# Editing a minibinder against a Patescibacteria antitoxin

We started with a minibinder of 72 residues, folded into four helices, with the first and fourth lying against its target, an antitoxin from the Patescibacteria group. Every structure here was predicted, and every statement about binding was inferred from those predictions rather than measured.

The target: MSKKITIPVKYPVVRDPDVLGGLPVIKGTRIPASLVFDLIKDGYHFHTIQNEYPSLTKSKLSAFFALMSKSFNVTEKNLSI

The starting binder: MSEKEKKEFKKQLRKDFRFALEMVKKYKSGLDVEKFMKKLEKKLDNIDDEILENMRNMDSVERVLFLAFLIN

Backbone model:
């Protein structure tokens, strides 16, 4: 039996069992957080993303960048494994 | 997972992690991407196969967040 690892997520990313079976989405939307990440990775500009997904407000996209940044601030702490 | 599949998956993990660091670097100046990538490489070289297999079930954001946690 494989063990499933689930990490906690923070605003603007949420898990709601009633939305896409609990897949991480941007709060207030049914848009997967991974979709936003992949669009940015593929070179899509913020303006283009908003045109395709109007519910991804500037505030939510800015919060997404802040979440990613904070995650690496945690990784700058002393690593003991 | 076969050794070939593990190698390819680790390559994808490094690529996504590097991109996340480069994205954050544009937001937070002074971030040393290569320092983080070196830490990741050491961690991936010693990672438990069960943990690696569980990461196949994560989406790209979950993978990056989990890797950041692991090298913390």
């Amino acid at each position: 039996m494989s063990k499933k690892i689930t990490i906690p997520v923070k605003y603007p990313v949420v898990r709601d069992p009633d939305v896409l079976g609990g897949l991480p989405v941007i709060k207030g939307t049914r848009i997967p957080a991974s979709l936003v990440f992949d669009l940015i990775k593929d070179g899509y500009h913020f303006h283009t993303i908003q045109n395709e997904y109007p519910s991804l407000t500037k505030s939510k996209l800015s919060a997404f960048f802040a979440l990613m940044s904070k995650s690496f601030n945690v990784t700058e702490k002393n690593l003991s494994i | 997972m076969s050794e070939k599949e593990k190698k390819e998956f680790k390559k994808q993990l490094r690529k996504d992690f590097r991109f996340a660091l480069e994205m954050v670097k544009k937001y937070k100046s002074g971030l040393d991407v290569e320092k983080f990538m070196k830490k990741l490489e050491k961690k991936l070289d010693n990672i438990d196969d069960e943990i690696l297999e569980n990461m196949r079930n994560m989406d790209s954001v979950e993978r990056v967040l989990f890797l950041a946690f692991l090298i913390n």

The binder's first helix laid Phe19, Ala20, Met23 and Val24 across a hydrophobic face that included target Phe37, Ile40, Met68 and Phe72, while binder Asp16 formed a salt bridge with target Lys41. The fourth helix shared that face and also reached Ile5 and Ile7, in the loop near the target's N-terminus. Each new design was made from the best one so far, which I'll call the reference, and compared with it.

## Glu50 to Asp

We began with Glu50 to Asp, in the binder's third helix, and the predicted outcome for binding was no change. The glutamate had only grazed target Lys3, and the shorter aspartate found no lasting partner. Binder Asn54 gained a hydrogen bond to the backbone of target Ile5, but the starting design remained the reference.

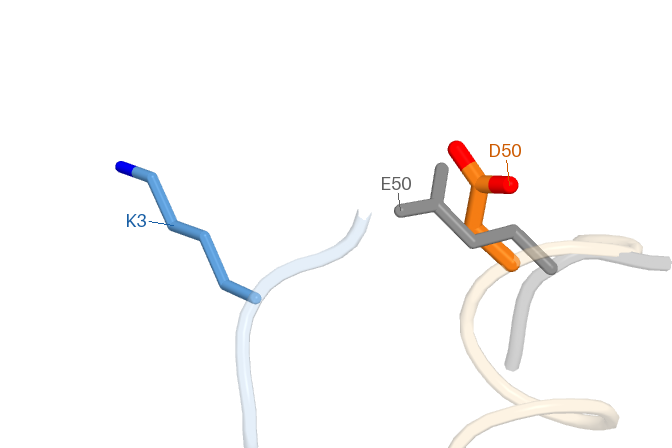
Glu50 to Asp near target Lys3, with the old side chain in gray, the new one in orange and the target in blue. Throughout, dashed lines are the polar contacts of just the one model drawn; the text goes by what most predictions agree on, which may be fewer bonds.

## Leu65 to Arg

With Leu65 to Arg, in the fourth helix, the design seemed in the model to bind more strongly than the reference. Leucine had rested against target Ile7. Arginine kept that contact, reached target Leu67, and hydrogen-bonded to target Ser71 and the backbone of Pro8. Its long stem and polar tip probably suited this partly greasy, partly polar spot well enough to outweigh the nearby positive charge of target Lys10. This became the reference.

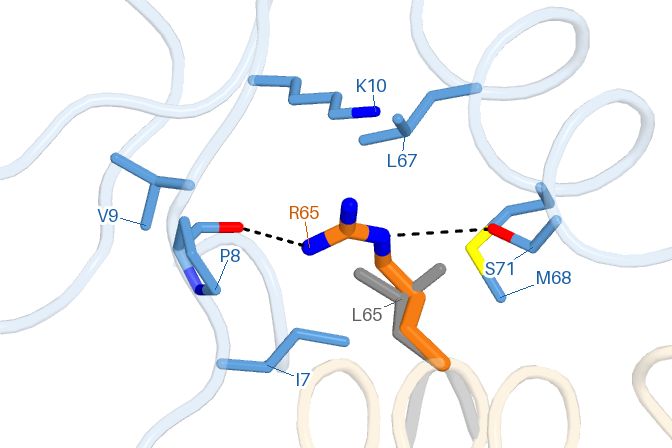
Leu65 to Arg among target Ile7, Pro8, Lys10, Leu67 and Ser71.

## Glu62 to Gln

After Glu62 to Gln, also in the fourth helix, predicted binding was essentially unchanged. Glutamate had touched target Ile7 and formed a salt bridge with target Arg15, whereas glutamine hydrogen-bonded to the Ile7 backbone. Binder Asn54 and Met58 also came away from target Ile5. The exchange looked roughly even, and the edit was not kept.

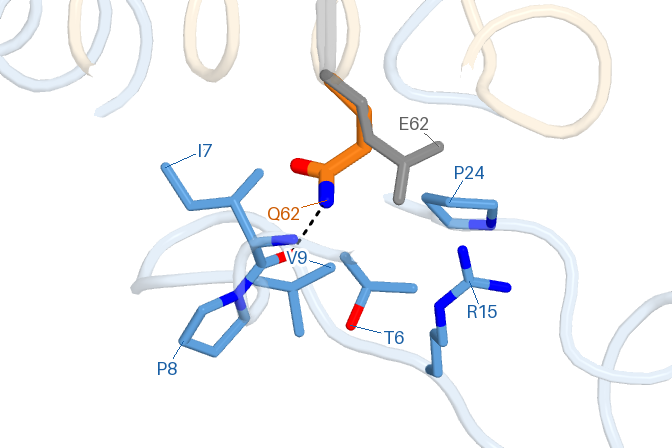
Glu62 to Gln beside target Ile7, Arg15 and Pro24.

## Glu50 to Asp, Glu62 to Gln and Val64 to Ile

Given Glu50 to Asp, Glu62 to Gln and Val64 to Ile together, the model expected improved binding. Asp50 had no steady partner, and Gln62 again traded the salt bridge for a backbone hydrogen bond. In the fourth helix, Val64 had touched target Met68 and Phe72, while the larger isoleucine touched Phe37 and Met68. Elsewhere, binder Lys28 met target Val74, and binder Asp59 met target Pro24.

It is tempting to credit the isoleucine, since the other edits had each been neutral, but it was never tried alone. All three went into the new reference.

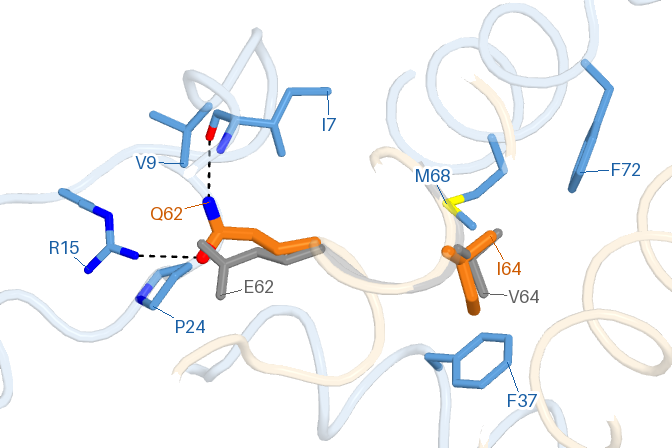
Glu62 to Gln and Val64 to Ile, with target Ile7, Arg15, Phe37, Met68 and Phe72.

## Ala20 to Pro

Predicted affinity for Ala20 to Pro went down sharply. The alanine had nestled against target Phe37 and Phe72, and with proline the binder could not be placed reliably. Proline lacks the backbone hydrogen that a helix uses to hold its turns together, so it may have distorted the first helix. Alanine stayed.

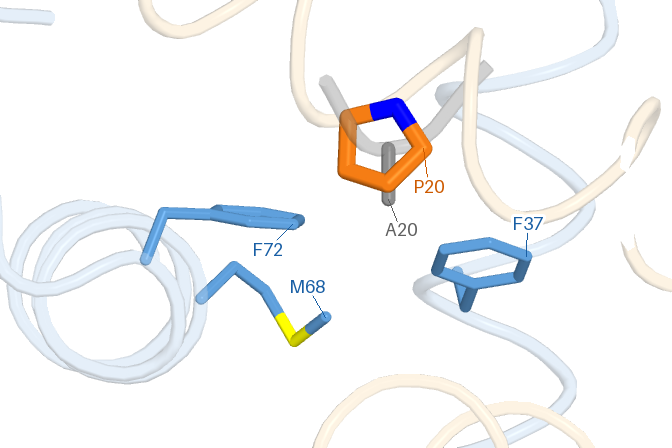
Ala20 to Pro, with target Phe37, Met68 and Phe72.

## Lys28 to Ala

The next edit was Lys28 to Ala, in the loop after the first helix, and the computed result was no real change. Lysine had leaned on target Val74 and hydrogen-bonded to the backbone of Thr75. Alanine only brushed that region, though binder Val24 picked up Val74. The lysine's contacts appeared dispensable, and the reference stood.

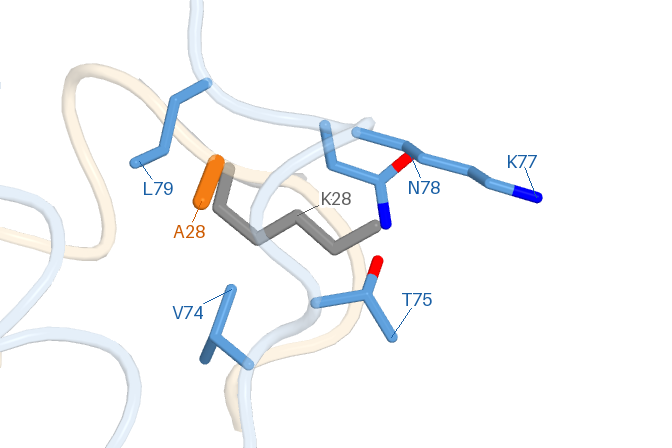
Lys28 to Ala near target Val74, Thr75, Asn78 and Leu79.

## Phe19 to Trp

The Phe19 to Trp design was predicted to bind far less strongly than the reference. From the first helix, phenylalanine had covered target Phe37, Ile40 and Lys41. Tryptophan retained only Lys41, and binder Lys28 lost target Val74. The larger ring presumably could not settle into the same hydrophobic space, so we kept phenylalanine.

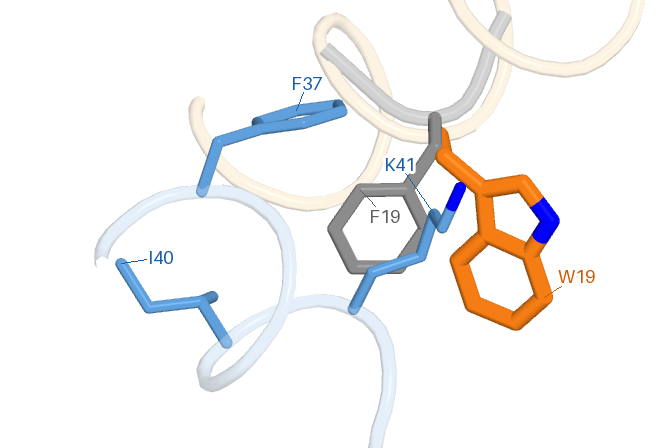
Phe19 to Trp beside target Phe37, Ile40 and Lys41.

## Tyr27 to Glu

Modelled binding after Tyr27 to Glu was about the same. The tyrosine, at the end of the first helix, had lain against target Phe65 and Leu79, and glutamate scarcely reached Phe65. That packing apparently contributed little. The reference did not change.

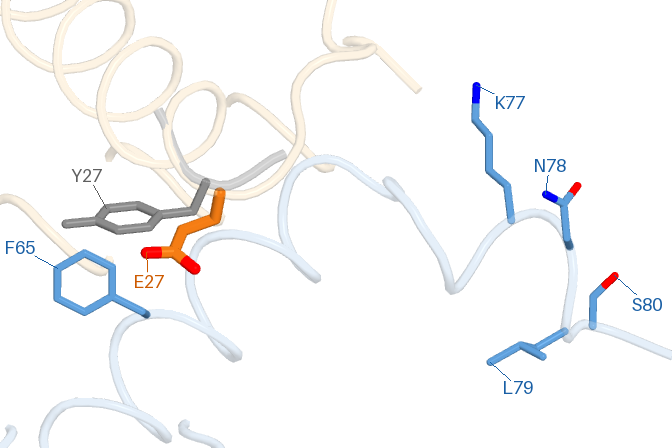
Tyr27 to Glu near target Phe65 and Leu79.

## Leu31 to Glu

For Leu31 to Glu, the model expected diminished binding. This loop leucine had only skimmed target Phe72 and Val74, and glutamate held no contact, while binder Arg65 actually gained interactions with target Ser71. The contacts did not readily explain the decline; perhaps leucine helped support the binder's own fold. The edit was dropped.

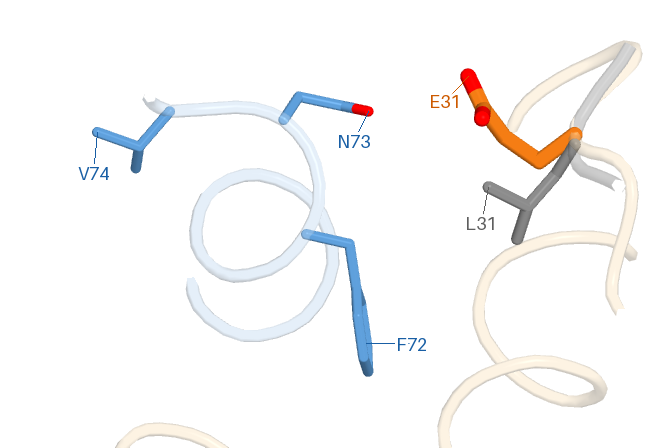
Leu31 to Glu near target Phe72, Asn73 and Val74.

## Phe66 to Val

With Phe66 to Val, in the fourth helix, predicted affinity went up. In the reference, phenylalanine touched target Ile5, whereas valine touched both Ile5 and Ile7. Binder Asp50 also gained target Ser2 and Lys3, and binder Ile51 gained Lys3, although binder Lys28 lost target Val74. The smaller side chain may have let the target's N-terminal loop lie closer. This design became the reference.

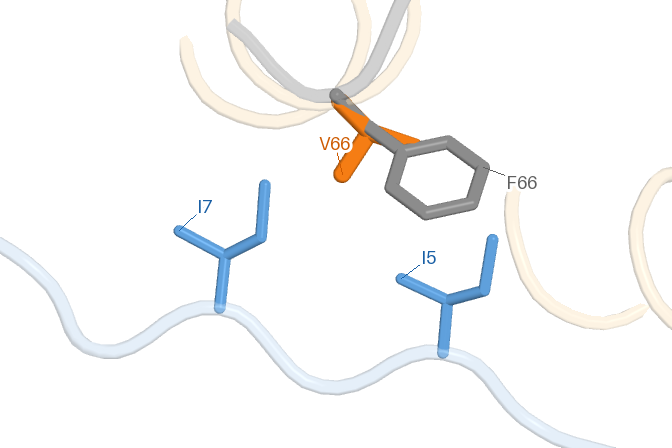
Phe66 to Val beside target Ile5 and Ile7.

## Gln62 to Glu, Arg65 to Leu and Phe69 to Glu

Three edits then came together in the fourth helix, Gln62 to Glu, Arg65 to Leu and Phe69 to Glu, and the predicted outcome was a steep decline. Glu62 recovered the salt bridge with target Arg15, and Glu69 touched target Ile7 where phenylalanine had held nothing. But the hydrogen bonds to the backbone of target Ile7 and Pro8 were gone, Leu65 made only glancing contact, and binder Ile51, Ile64 and Leu70 lost packing. A looser hold on the target's loop was a plausible cause, though no single edit could be blamed. None was kept.

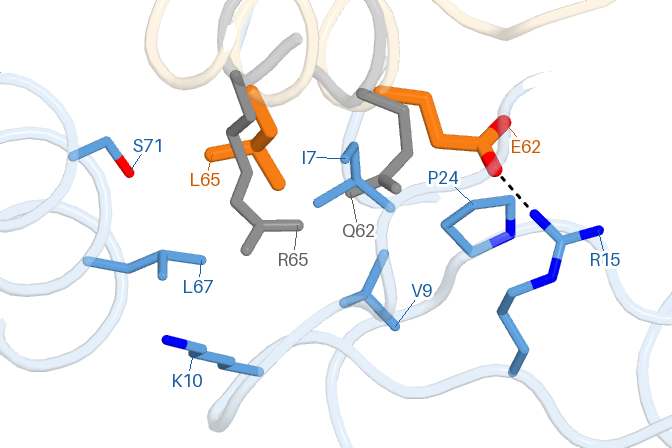
Arg65 to Leu and Gln62 to Glu, with target Ile7, Arg15, Pro24, Leu67 and Ser71.

## Phe69 to Arg

The Phe69 to Arg design seemed, by prediction, to bind about as strongly as the reference. Phenylalanine had no stable partner, and arginine just brushed target Ile7, suggesting a peripheral position. Binder Lys28 regained target Val74 and binder Asn72 hydrogen-bonded to target Asn73, without evident benefit. The reference stayed.

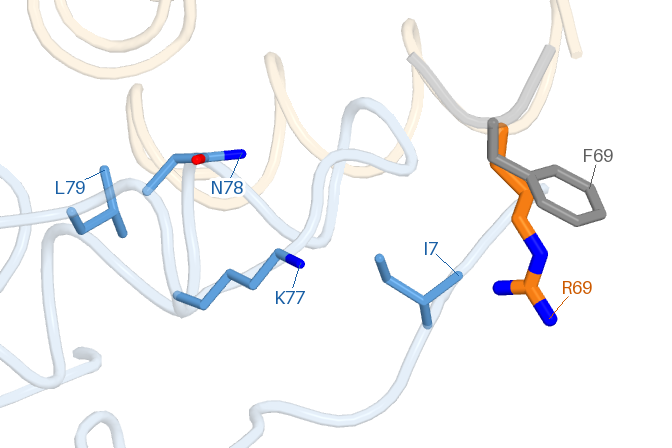
Phe69 to Arg, with target Ile7, Lys77, Asn78 and Leu79.

## Arg65 to Gln

After Arg65 to Gln, computed binding was reduced. Arginine had packed against target Ile7 and Leu67 and bonded to the Pro8 backbone. Glutamine only grazed target Ile7, Leu67 and Ser71, and binder Ile51 lost target Lys3, though binder Val61 gained target Phe37. Like leucine, glutamine probably lacked the reach for this site. We retained arginine.

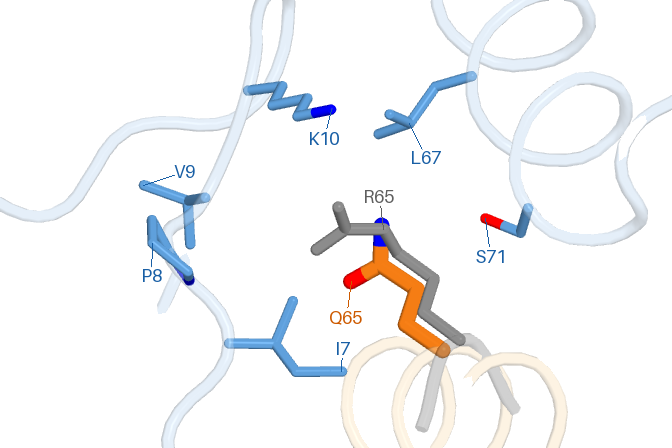
Arg65 to Gln among target Ile7, Pro8, Leu67 and Ser71.

## Gln12 to Lys, Phe19 to Glu and Asn54 to Gln

Given Gln12 to Lys, Phe19 to Glu and Asn54 to Gln, the model expected weaker binding. Position 12, in the first helix, had no steady contact before or after, and Gln54 added a hydrogen bond to the backbone of target Lys3. Glu19 lost target Phe37 and Ile40, just as tryptophan had, and binder Asp16 also lost Phe37. That made position 19 a suspect, but this design could not separate the edits, and it was set aside.

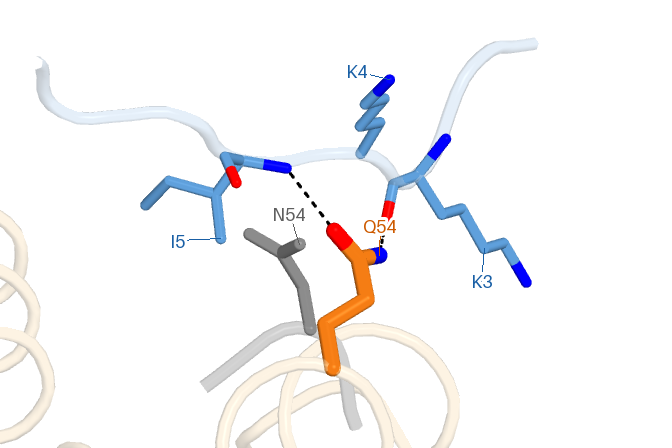
Asn54 to Gln in the combined design, beside target Lys3, Lys4 and Ile5.

## Asn54 to Gln

Predicted affinity for Asn54 to Gln alone also went down. In the third helix, asparagine had rested on target Lys4 and bonded to the Ile5 backbone. Glutamine did both and added the bond to Lys3, yet binder Asp50 and Ile51 lost their packing against that lysine. The extra length may have nudged the target's loop away, costing more than the hydrogen bond returned. Asparagine stayed.

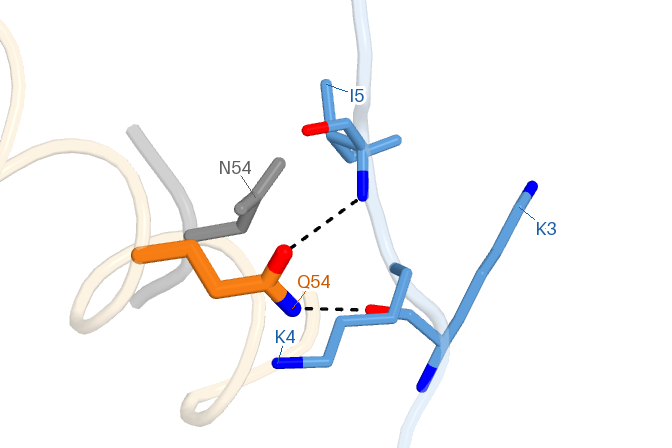
Asn54 to Gln alone, beside target Lys3, Lys4 and Ile5.

## Ala68 to His

Next came Ala68 to His, in the fourth helix, with a large decline in predicted binding. Histidine preserved alanine's contacts with target Ser71 and Phe72 and added a hydrogen bond to the Ser71 backbone, while binder Arg65 lost target Leu67. Those changes hardly explained so large a drop, although crowding by the ring was a possibility. The edit was discarded.

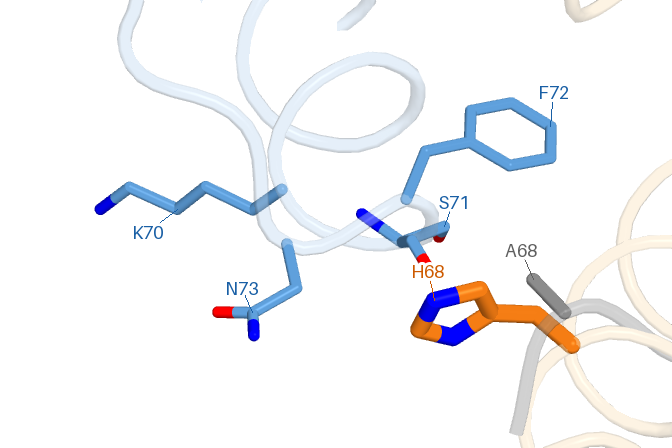
Ala68 to His beside target Ser71 and Phe72.

## Asp16 to Glu, Leu31 to Thr and Arg65 to Tyr

The design with Asp16 to Glu, Leu31 to Thr and Arg65 to Tyr appeared in the model to bind far less strongly. In the reference, Asp16 paired with target Lys41, Leu31 skimmed target Phe72, and Arg65 held the target's N-terminal loop. The edited binder had no dependable placement, so there were no new contacts to interpret or to single out a culprit. The reference stood.

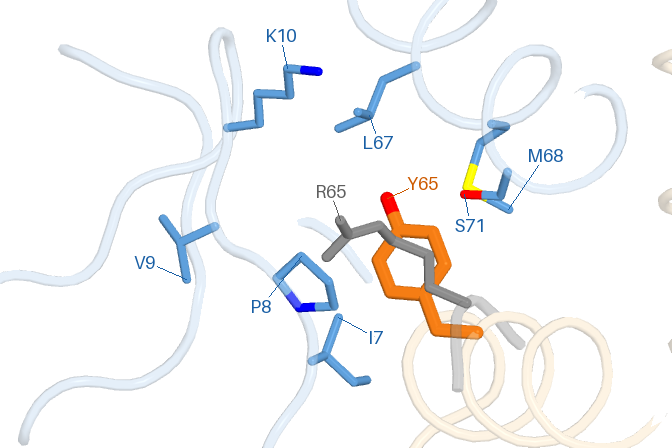
Arg65 to Tyr, with target Ile7, Pro8, Leu67 and Ser71.

## Asp16 to Phe

After Asp16 to Phe, predicted binding was greatly reduced. Aspartate had touched target Phe37 as well as pairing with Lys41. Phenylalanine lost the salt bridge and hardly met Phe37, although binder Met23 gained contact with that ring. The charge pair probably mattered here, and aspartate was retained.

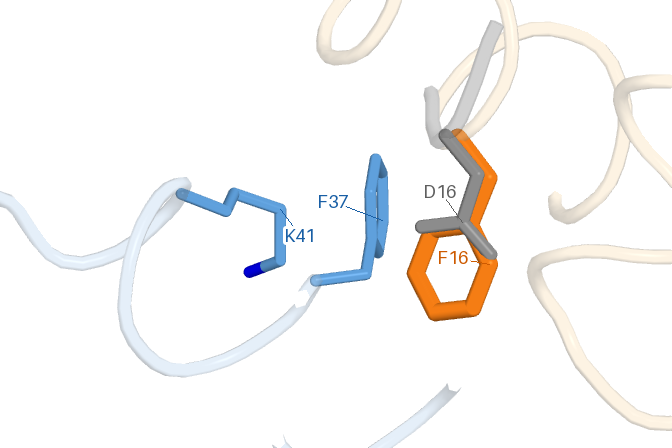
Asp16 to Phe beside target Phe37 and Lys41.

## What this target wants from a binder

The best design was the one that emerged from Phe66 to Val, which also carried Glu50 to Asp, Glu62 to Gln, Val64 to Ile and Leu65 to Arg. It was predicted to bind far better than the start, with a confidently modelled interface.

Its sequence: MSEKEKKEFKKQLRKDFRFALEMVKKYKSGLDVEKFMKKLEKKLDNIDDDILENMRNMDSVQRIRVLAFLIN

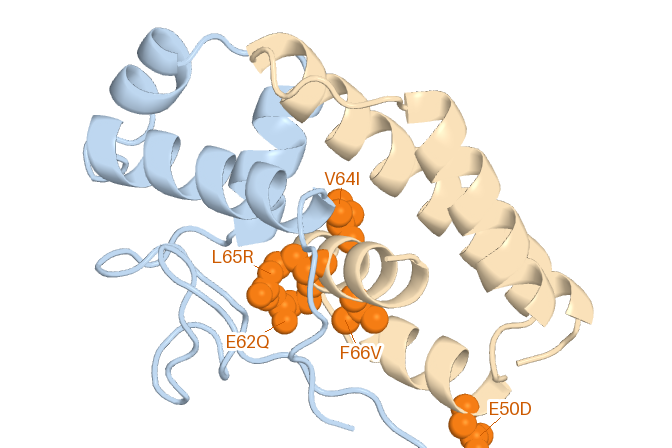
The final complex, with the target in pale blue, the binder in pale orange and the side chains that differ from the start as orange spheres.

On the target's helical face, around Phe37, Ile40, Met68 and Phe72, the predictions favored closely fitted hydrophobic side chains: phenylalanine at binder position 19 and small alanines at 20 and 68, with Met23, Val24 and Ile64 packed alongside. Next to them, they favored aspartate at 16, paired with target Lys41.

Along the target's N-terminal loop, they favored a long arginine at binder position 65 and a shorter asparagine at 54, both bonding to the target's backbone, as Gln62 also did. At 66 they preferred a compact valine against target Ile5 and Ile7.

Binder positions 27, 28 and 69 tolerated the single edits tried. The predictions argued against proline at 20, bulkier rings at 16, 19 or 68, a shorter side chain at 65, glutamine at 54 and glutamate at 31. Above all, they favored side chains of a size that suited the site, since an added hydrogen bond did not by itself make a design better.